Side-chain replacements in a minibinder for a DsrH-like protein

The target is the DsrH-like protein from Shewanella.

Target sequence: MILHHIQSSSAQSAGLRLALRYAGKQDALIISGNATGSLLHASWQAKLAGKTVYFLDEDVHARGLTAMITARYPDAKLVDYHDWVKLSLTFDKVITW

Starting binder sequence: SRKFGFTPDQLVKVFIKHYHNLHSPIVEKMMKKKFAEFSDSEKEYIFREAMSSGLNSEEVEKFFKKLQ

Co-folded model of the target and the binder:
Amino acid sequence: MILHHIQSSSAQSAGLRLALRYAGKQDALIISGNATGSLLHASWQAKLAGKTVYFLDEDVHARGLTAMITARYPDAKLVDYHDWVKLSLTFDKVITW
Amino acid sequence: SRKFGFTPDQLVKVFIKHYHNLHSPIVEKMMKKKFAEFSDSEKEYIFREAMSSGLNSEEVEKFFKKLQ
């Protein structure tokens, strides 16, 4: 089980696309930093459907995205840094894209 | 709200899992916030275990100085 950490916007890197290509069924994504803003493009809703997705709450809140994320990704979870540390412990490996 | 039940050894494991991603300021912030919850003696233990983990000791020392 791999926890895929996405930190760069899709305009600046292929990180989210690559993470989704290589993510196994047991894997999860945690989306942070400018990557939270990449999800304003509606096409990602379908691509993330059925995936276990976390958003770093501090980064979503700082960008004014909380309402949009909650409405568009109702099954995703907003997590803080303490939750991220615990997630890192429960997964076998972490990859930052 | 998760202060109890998370051990120094568990943080060493999390550090090792993130070692190749320590260039990320977001990963650094995560580690710094959790490291700050430990006592001075626990912080010293965490650092010593990380230094002896088989990773590059210069990089480990450099990173842990940032957490101080």
């Amino acid at each position: 089980m791999i926890l895929h950490h996405i930190q760069s916007s899709s305009a600046q890197s292929a990180g989210l696309r690559l993470a989704l290509r290589y993510a196994g069924k047991q894997d999860a994504l945690i989306i942070s930093g400018n990557a939270t803003g990449s999800l304003l493009h509606a096409s990602w809703q379908a691509k993330l459907a059925g995936k276990t997705v976390y958003f770093l709450d501090e980064d979503v809140h700082a960008r004014g995205l909380t309402a949009m994320i909650t409405a568009r990704y109702p099954d995703a979870k907003l997590v803080d840094y303490h939750d991220w540390v615990k997630l890192s412990l429960t997964f076998d490996k972490v990859i930052t894209w | 709200s998760r202060k109890f039940g998370f051990t120094p050894d568990q943080l060493v494991k999390v550090f090792i899992k993130h070692y190749h991603n320590l260039h990320s300021p977001i990963v650094e912030k995560m580690m710094k916030k959790k490291f700050a919850e430990f006592s001075d003696s626990e912080k010293e233990y965490i650092f010593r275990e990380a230094m002896s983990s088989g990773l590059n000791s210069e990089e480990v020392e450099k990173f842990f100085k940032k957490l101080q």

All structures and binding outcomes here are computed rather than measured, so experiments might show something different.

Is changing lysine 29 to glutamate in the binder bad news for binding? Yes, the prediction is worse than for the starting design. The replacement turns a positive charge on the second helix negative. Neither version has a reliable placement on the target, so no contact explains the decline.

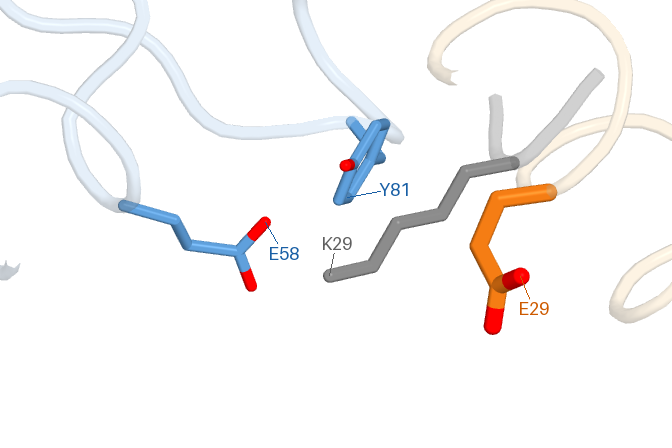
Binder lysine 29 to glutamate is shown with target Glu58 and Tyr81, with the old side chain gray, the new one orange and target residues blue. The close-ups each come from a single predicted structure, whose polar contacts are dashed; the text goes by what most predictions agree on, which may be fewer bonds.

If you changed glutamine 10 to isoleucine, valine 14 to threonine and valine 27 to serine, what would you anticipate? A decline in predicted binding. The binder's first helix becomes greasier at position 10 and more polar at 14, while the second gains a small hydroxyl side chain at 27. Docking remains uncertain, and the three effects cannot be separated.

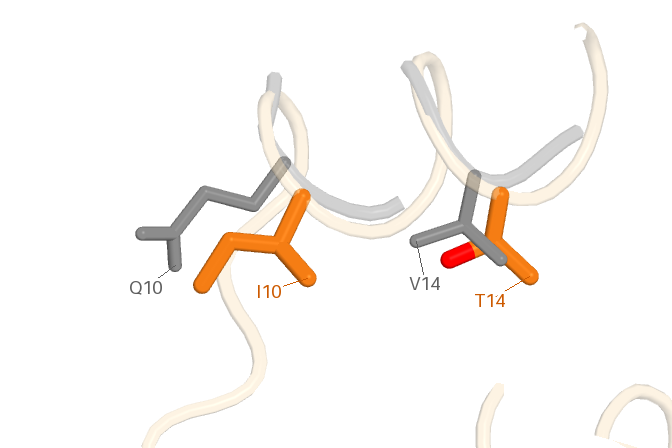
Valine 14 to threonine and glutamine 10 to isoleucine are shown with the old binder laid onto the new pose.

Where does glutamine 10 to glutamate stand relative to the best design so far? Behind it in predicted binding. Glutamate keeps roughly the shape of glutamine but adds a negative charge to the binder's first helix. There are no dependable contacts to interpret.

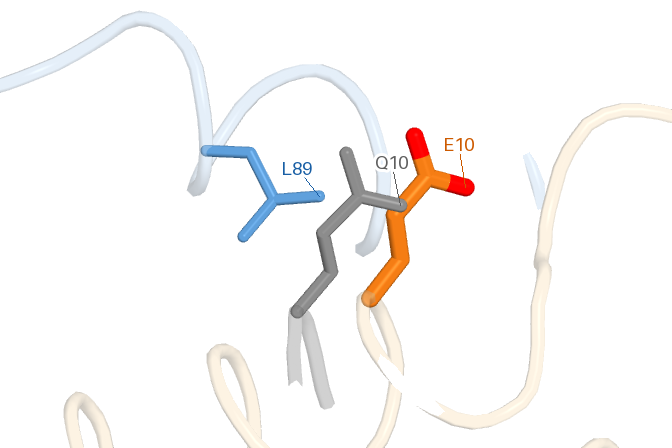
Binder glutamine 10 to glutamate is shown with target Leu89.

Is it bad news to pair glutamine 10 to glutamate with isoleucine 26 to lysine? Yes, modelled binding is worse. The binder's second helix trades a branched hydrocarbon for a flexible, charged chain, and the complex stays unsettled. Since Glu10 alone also falls behind, Lys26 cannot be singled out.

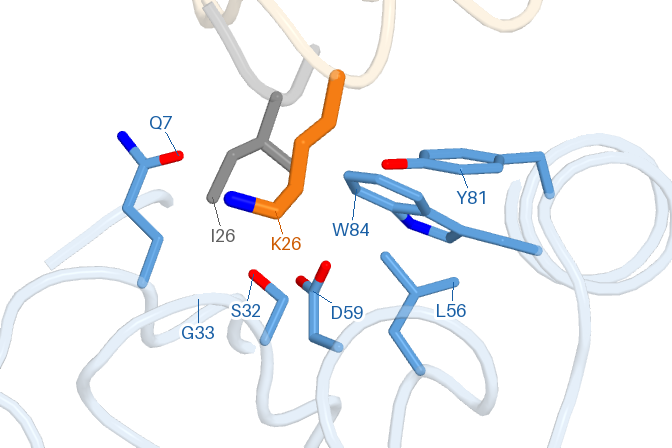
Binder isoleucine 26 to lysine is shown with target residues including Gln7, Ser32, Tyr81 and Trp84.

What would you expect from changing asparagine 56 to serine? A decline in computed binding. This shortens a polar side chain in a binder loop. Asparagine can support turns, so the loop's shape might suffer, but the docking is too uncertain to supply a reason.

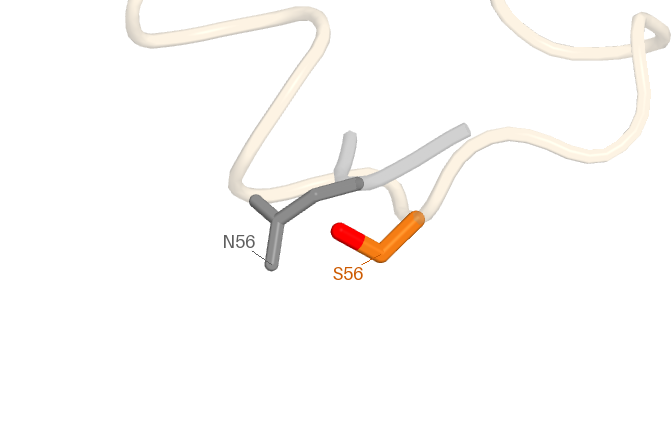
Binder asparagine 56 to serine is shown in close-up.

How does glutamine 10 to aspartate compare with the best design so far? About level in predicted binding, and it is not kept. Aspartate puts a negative charge on the binder's first helix with a shorter reach than glutamate. Without a trustworthy pose, their different outcomes go unexplained.

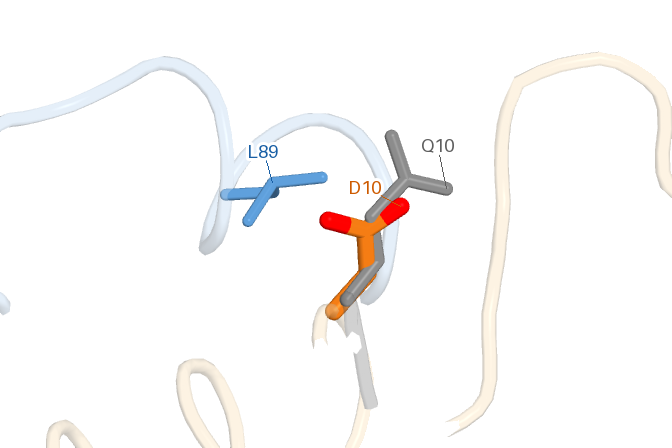
Binder glutamine 10 to aspartate is shown with target Leu89.

Are isoleucine 26 to lysine and lysine 33 to arginine bad news together? Yes, binding is predicted to suffer. Both lie on the binder's second helix, where one adds a positive charge and the other spreads an existing charge over a broader group. Both candidates with Lys26 fall behind, but neither isolates it or docks convincingly.

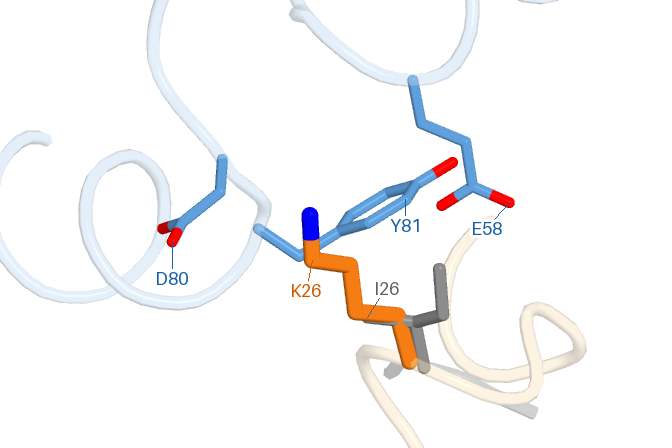
Isoleucine 26 to lysine is shown with target Glu58, Asp80 and Tyr81, with the old binder laid onto the new pose.

If you changed valine 14 to methionine, what would happen? Predicted binding declines. Methionine is longer, more flexible and generally more comfortable in a helix, yet on the binder's first helix it brings no definite fit to the target. The cause is unclear.

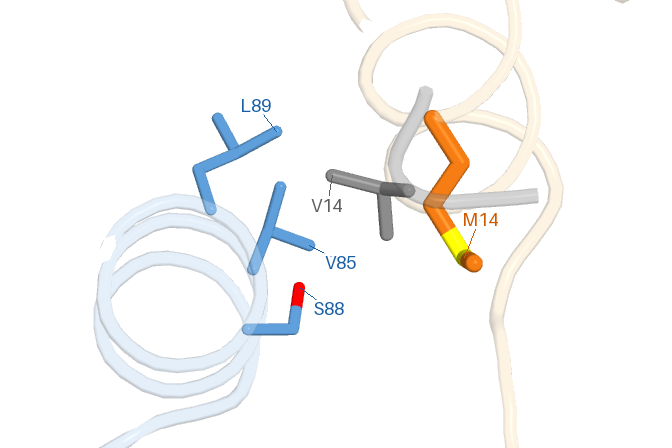
Binder valine 14 to methionine is shown with target Val85, Ser88 and Leu89.

Where does lysine 17 to tyrosine stand against the best design so far? Behind it, according to the prediction. An aromatic ring replaces a flexible chain with a charged tip on the binder's first helix. The uncertain placement leaves open whether charge or shape matters.

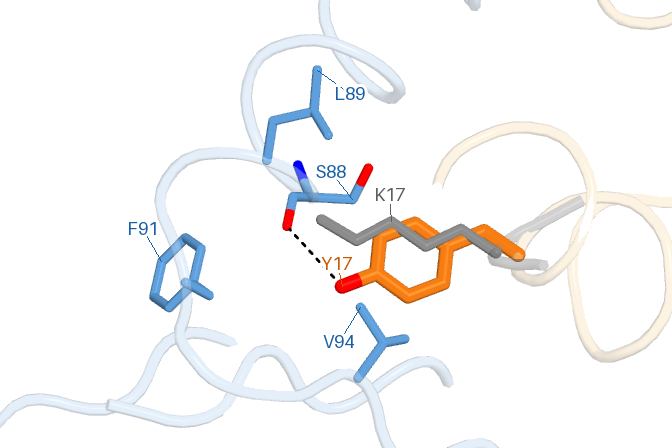
Lysine 17 to tyrosine is shown with target Ser88, Leu89, Phe91 and Val94, with the old binder laid onto the new pose.

Is asparagine 21 to tyrosine, together with isoleucine 26 to leucine, bad news? Yes, computed binding falls. A binder loop exchanges a small amide for a large ring, while the second helix keeps a hydrocarbon with different branching. No reliable contacts point to either as the cause.

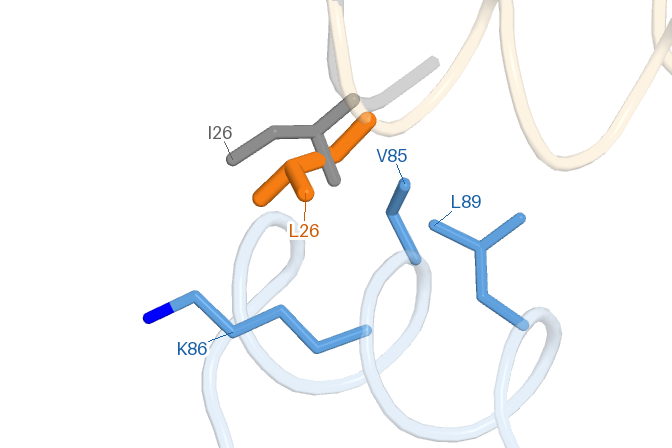
Isoleucine 26 to leucine is shown with target Val85, Lys86 and Leu89, with the old binder laid onto the new pose.

What would you anticipate from glutamine 10 to lysine? A decline in modelled binding, with the pose still in doubt. Neither a positive nor a negative charge at this first-helix position improves the starting binder, which suggests that charge here is not its main limitation.

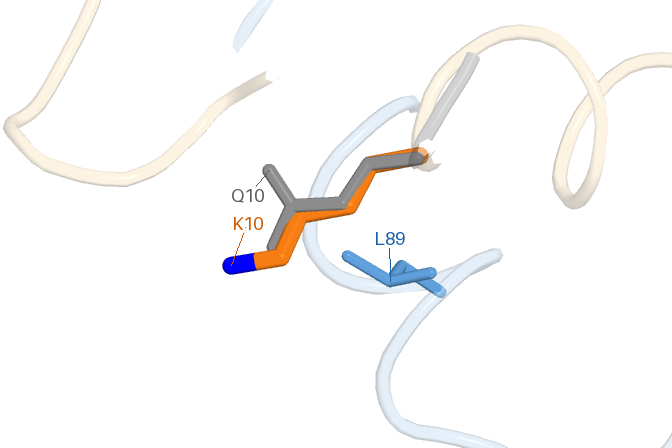
Binder glutamine 10 to lysine is shown with target Leu89.

Where does a candidate with phenylalanine 6 to tryptophan and leucine 11 to phenylalanine stand? Behind in predicted binding, so the starting sequence is still the best design so far. Both replacements enlarge hydrophobic side chains, in the binder's opening loop and first helix. Crowding is conceivable, but there is no firm pose to show it.

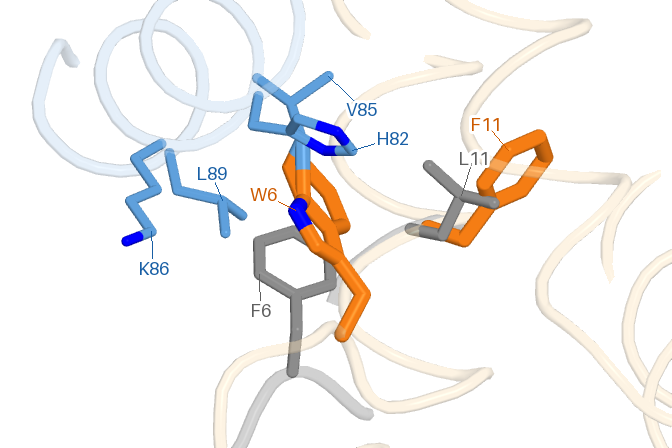
Binder phenylalanine 6 to tryptophan and leucine 11 to phenylalanine are shown with target His82, Val85, Lys86 and Leu89.

Is changing lysine 43 to leucine bad news for binding? No, it is very good news: predicted binding is far better, and this becomes the best design so far. The binder now takes a credible position on the target, although Leu43, on its third helix, makes no lasting contact there. The benefit is therefore probably indirect. Leucine favors helices and packs well between them, so it may steady the fold that presents the binding surface.

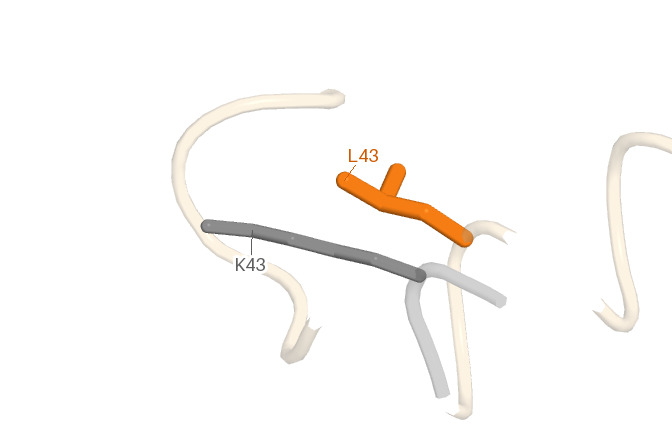
Binder lysine 43 to leucine is shown in close-up.

With Leu43 in place, what would you expect from asparagine 21 to valine? A large decline in predicted binding, so asparagine stays. From its loop, binder Asn21 hydrogen-bonds to the backbone of target Val94 and Thr96 and rests against Thr96. Valine still touches Thr96, but its hydrocarbon side chain cannot make those bonds. Binder Ile26 also loses its packing with target His5, and binder Val27 with target Trp84. The amide seems to anchor this loop to the target's strand and help position the neighboring helix.

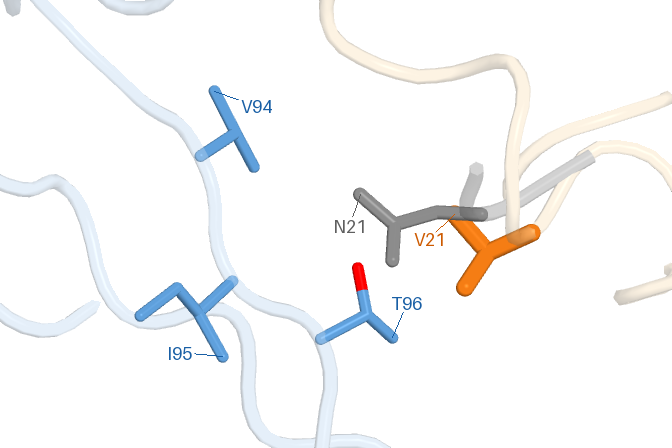
Binder asparagine 21 to valine is shown with target Val94, Ile95 and Thr96.

Where do glutamine 10 to glutamate, isoleucine 26 to tyrosine and lysine 33 to arginine put the binder relative to the best design so far? Ahead in predicted binding, and all three are carried forward. Glu10 lies against target Leu89, as glutamine does. Tyr26 keeps isoleucine's contacts with target Ser32 and Trp84, gives up His5, and reaches Gln7 and Gly33. Arg33 exchanges lysine's packing against target Tyr81 for a salt bridge with Glu58. Elsewhere, binder Asn21 loses its hydrogen bond to the backbone of target Val94.

The charge pair and the broad ring may outweigh that loss, but no single replacement can take the credit. Glu10 alone is unfavorable in the starting design, so it may act differently here or simply be carried by its partners.

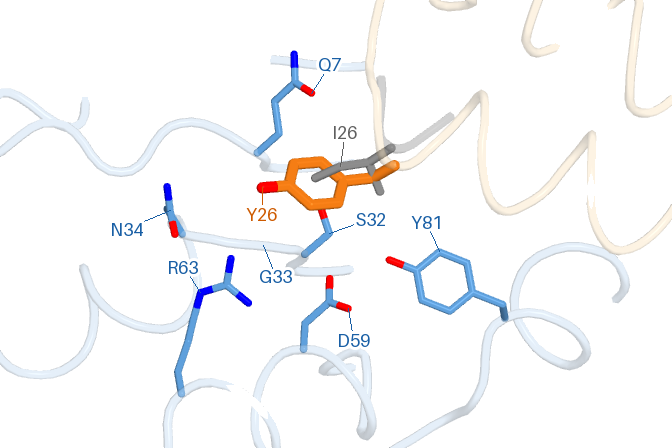
Binder isoleucine 26 to tyrosine is shown with target residues including Gln7, Ser32, Gly33 and Tyr81.

Is it bad news to change glutamate 37 to lysine and glutamate 49 to methionine? No, it is good news for modelled binding, and both are kept. These positions, on the binder's second and third helices, have no persistent target contact before or after, yet the pose shifts. Binder Phe4 gains packing against target His82 and Val85, and binder Leu11 meets Val85 as binder Val14 leaves it. Binder Asn21 no longer rests on target Thr96, and binder Ser24 loses its hydrogen bond to target Gln7.

Making the binder more positive might suit a site that includes target Glu58, Asp80 and Asp83, or the replacements might adjust how the binder's helices fit together. Their separate contributions are unknown.

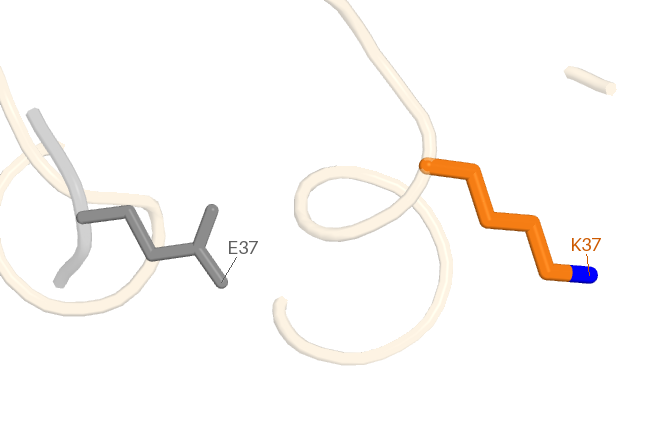
Glutamate 37 to lysine is shown with the old binder laid onto the new pose.

If you tried phenylalanine 6 to leucine with glycine 54 to tyrosine, what would you anticipate? A steep decline in predicted binding, and neither loop replacement is kept. Binder Phe6 spans target His82, Val85, Lys86 and Leu89 along a helix, whereas leucine reaches only Val85. Binder Gly54 grazes target Gln7, and tyrosine there finds no consistent partner.

Binder Val14 returns to target Val85, but binder Leu11 leaves it, Phe4 loses its backbone hydrogen bond to target His82, and Lys17 loses its packing with target Val94. Removing the broad ring is a plausible cause, although replacing a flexible glycine could also strain the binder.

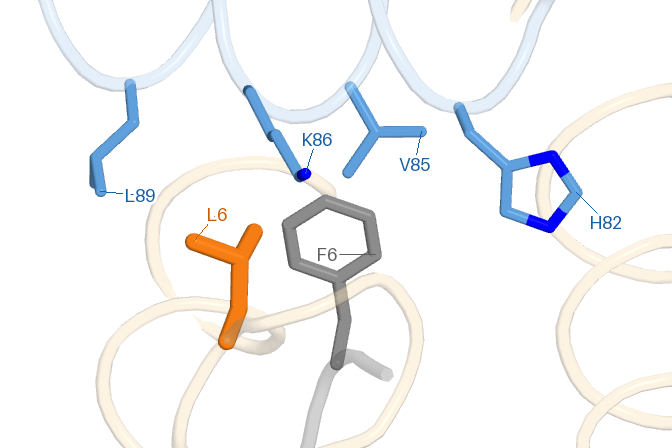
Binder phenylalanine 6 to leucine is shown with target His82, Val85, Lys86 and Leu89.

Where does phenylalanine 38 to arginine stand relative to the best design so far? Ahead in computed binding, and it is carried forward. Neither side chain in this binder loop stays in touch with the target. Elsewhere, binder His18 gains a hydrogen bond to target Trp84, while binder Leu11 loses contact with target Val85. Swapping a hydrophobic ring for a charged, water-friendly group may adjust the loop or add attraction to the target's acidic residues, but the contacts do not establish how it helps.

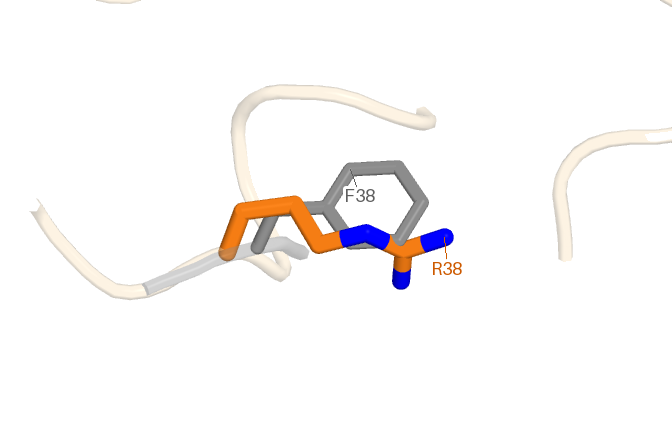
Binder phenylalanine 38 to arginine is shown in close-up.

Is changing phenylalanine 47 to isoleucine bad news? Yes, predicted binding is far worse, and phenylalanine stays. From the binder's third helix, Phe47 nestles against target Tyr81, Trp84 and Val85, while isoleucine only brushes Val85. Binder His18 loses its hydrogen bond to target Trp84, and binder Lys17 trades its packing against target Val94 for a hydrogen bond between their backbones. Both side chains are hydrophobic, so this aromatic patch appears to need the reach and flat face of a ring as well.

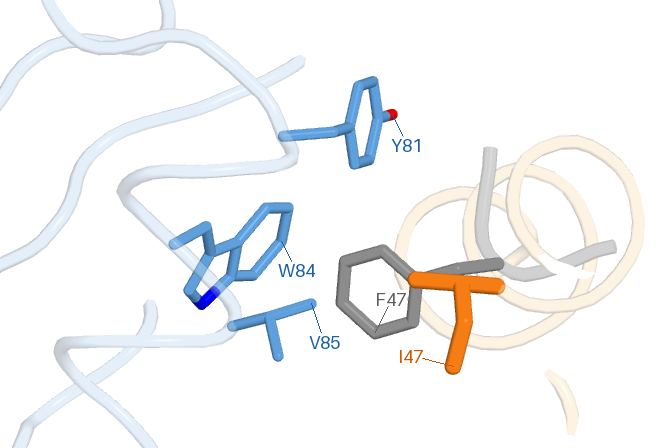
Binder phenylalanine 47 to isoleucine is shown with target Tyr81, Trp84 and Val85.

The best design overall carries Glu10, Tyr26, Arg33, Lys37, Arg38, Leu43 and Met49. It is predicted to bind far better than the starting design, and its interface is modelled with confidence.

Final binder sequence: SRKFGFTPDELVKVFIKHYHNLHSPYVEKMMKRKFAKRSDSELEYIFRMAMSSGLNSEEVEKFFKKLQ

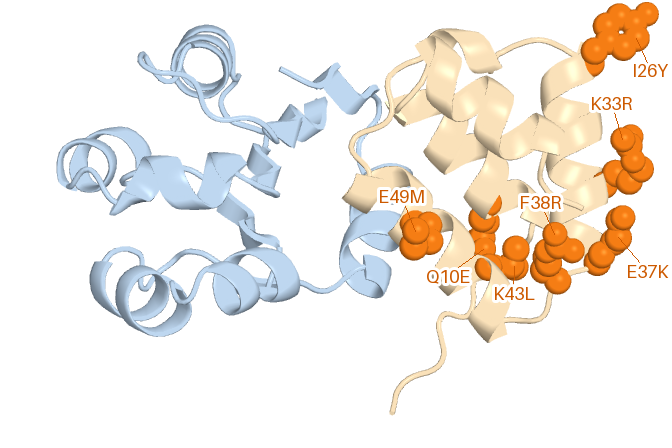
The whole final complex is shown with the target pale blue, the binder pale orange and the side chains that differ from the start as orange spheres.

What does this target want from a binder? The predictions favor broad coverage of the target helix from Tyr81 to Leu89, especially by aromatic rings. Binder Phe47 covers target Tyr81, Trp84 and Val85, Phe6 covers His82, Val85, Lys86 and Leu89, and Phe4 adds packing with His82 and Val85 and a backbone hydrogen bond to His82. Around these rings, binder Met51 meets target Trp84, and binder Glu10, Lys13 and Val14 gather around target Leu89.

At the edges, the predictions favor positive charges and hydrogen-bonding groups. Binder Arg2 forms salt bridges with target Asp80 and Asp83, and binder Arg48 with target Glu58. Binder Lys17 hydrogen-bonds to the target backbone at Ser88, Leu89 and Phe91, and binder His18 to target Trp84 and Ser88. Tyr26 and Arg33 are not among the binder's final contacts, so their earlier roles are less secure guides. Positions off the interface matter too, with the predictions favoring leucine at 43, arginine at 38, and Lys37 with Met49 as a pair.

The predictions argue against shrinking binder Phe47 to isoleucine, combining Leu6 with Tyr54, or replacing Asn21 with valine while its amide bonds to the target's backbone. They favor keeping the rings and their polar neighbors, on a fold that holds them against the target helix.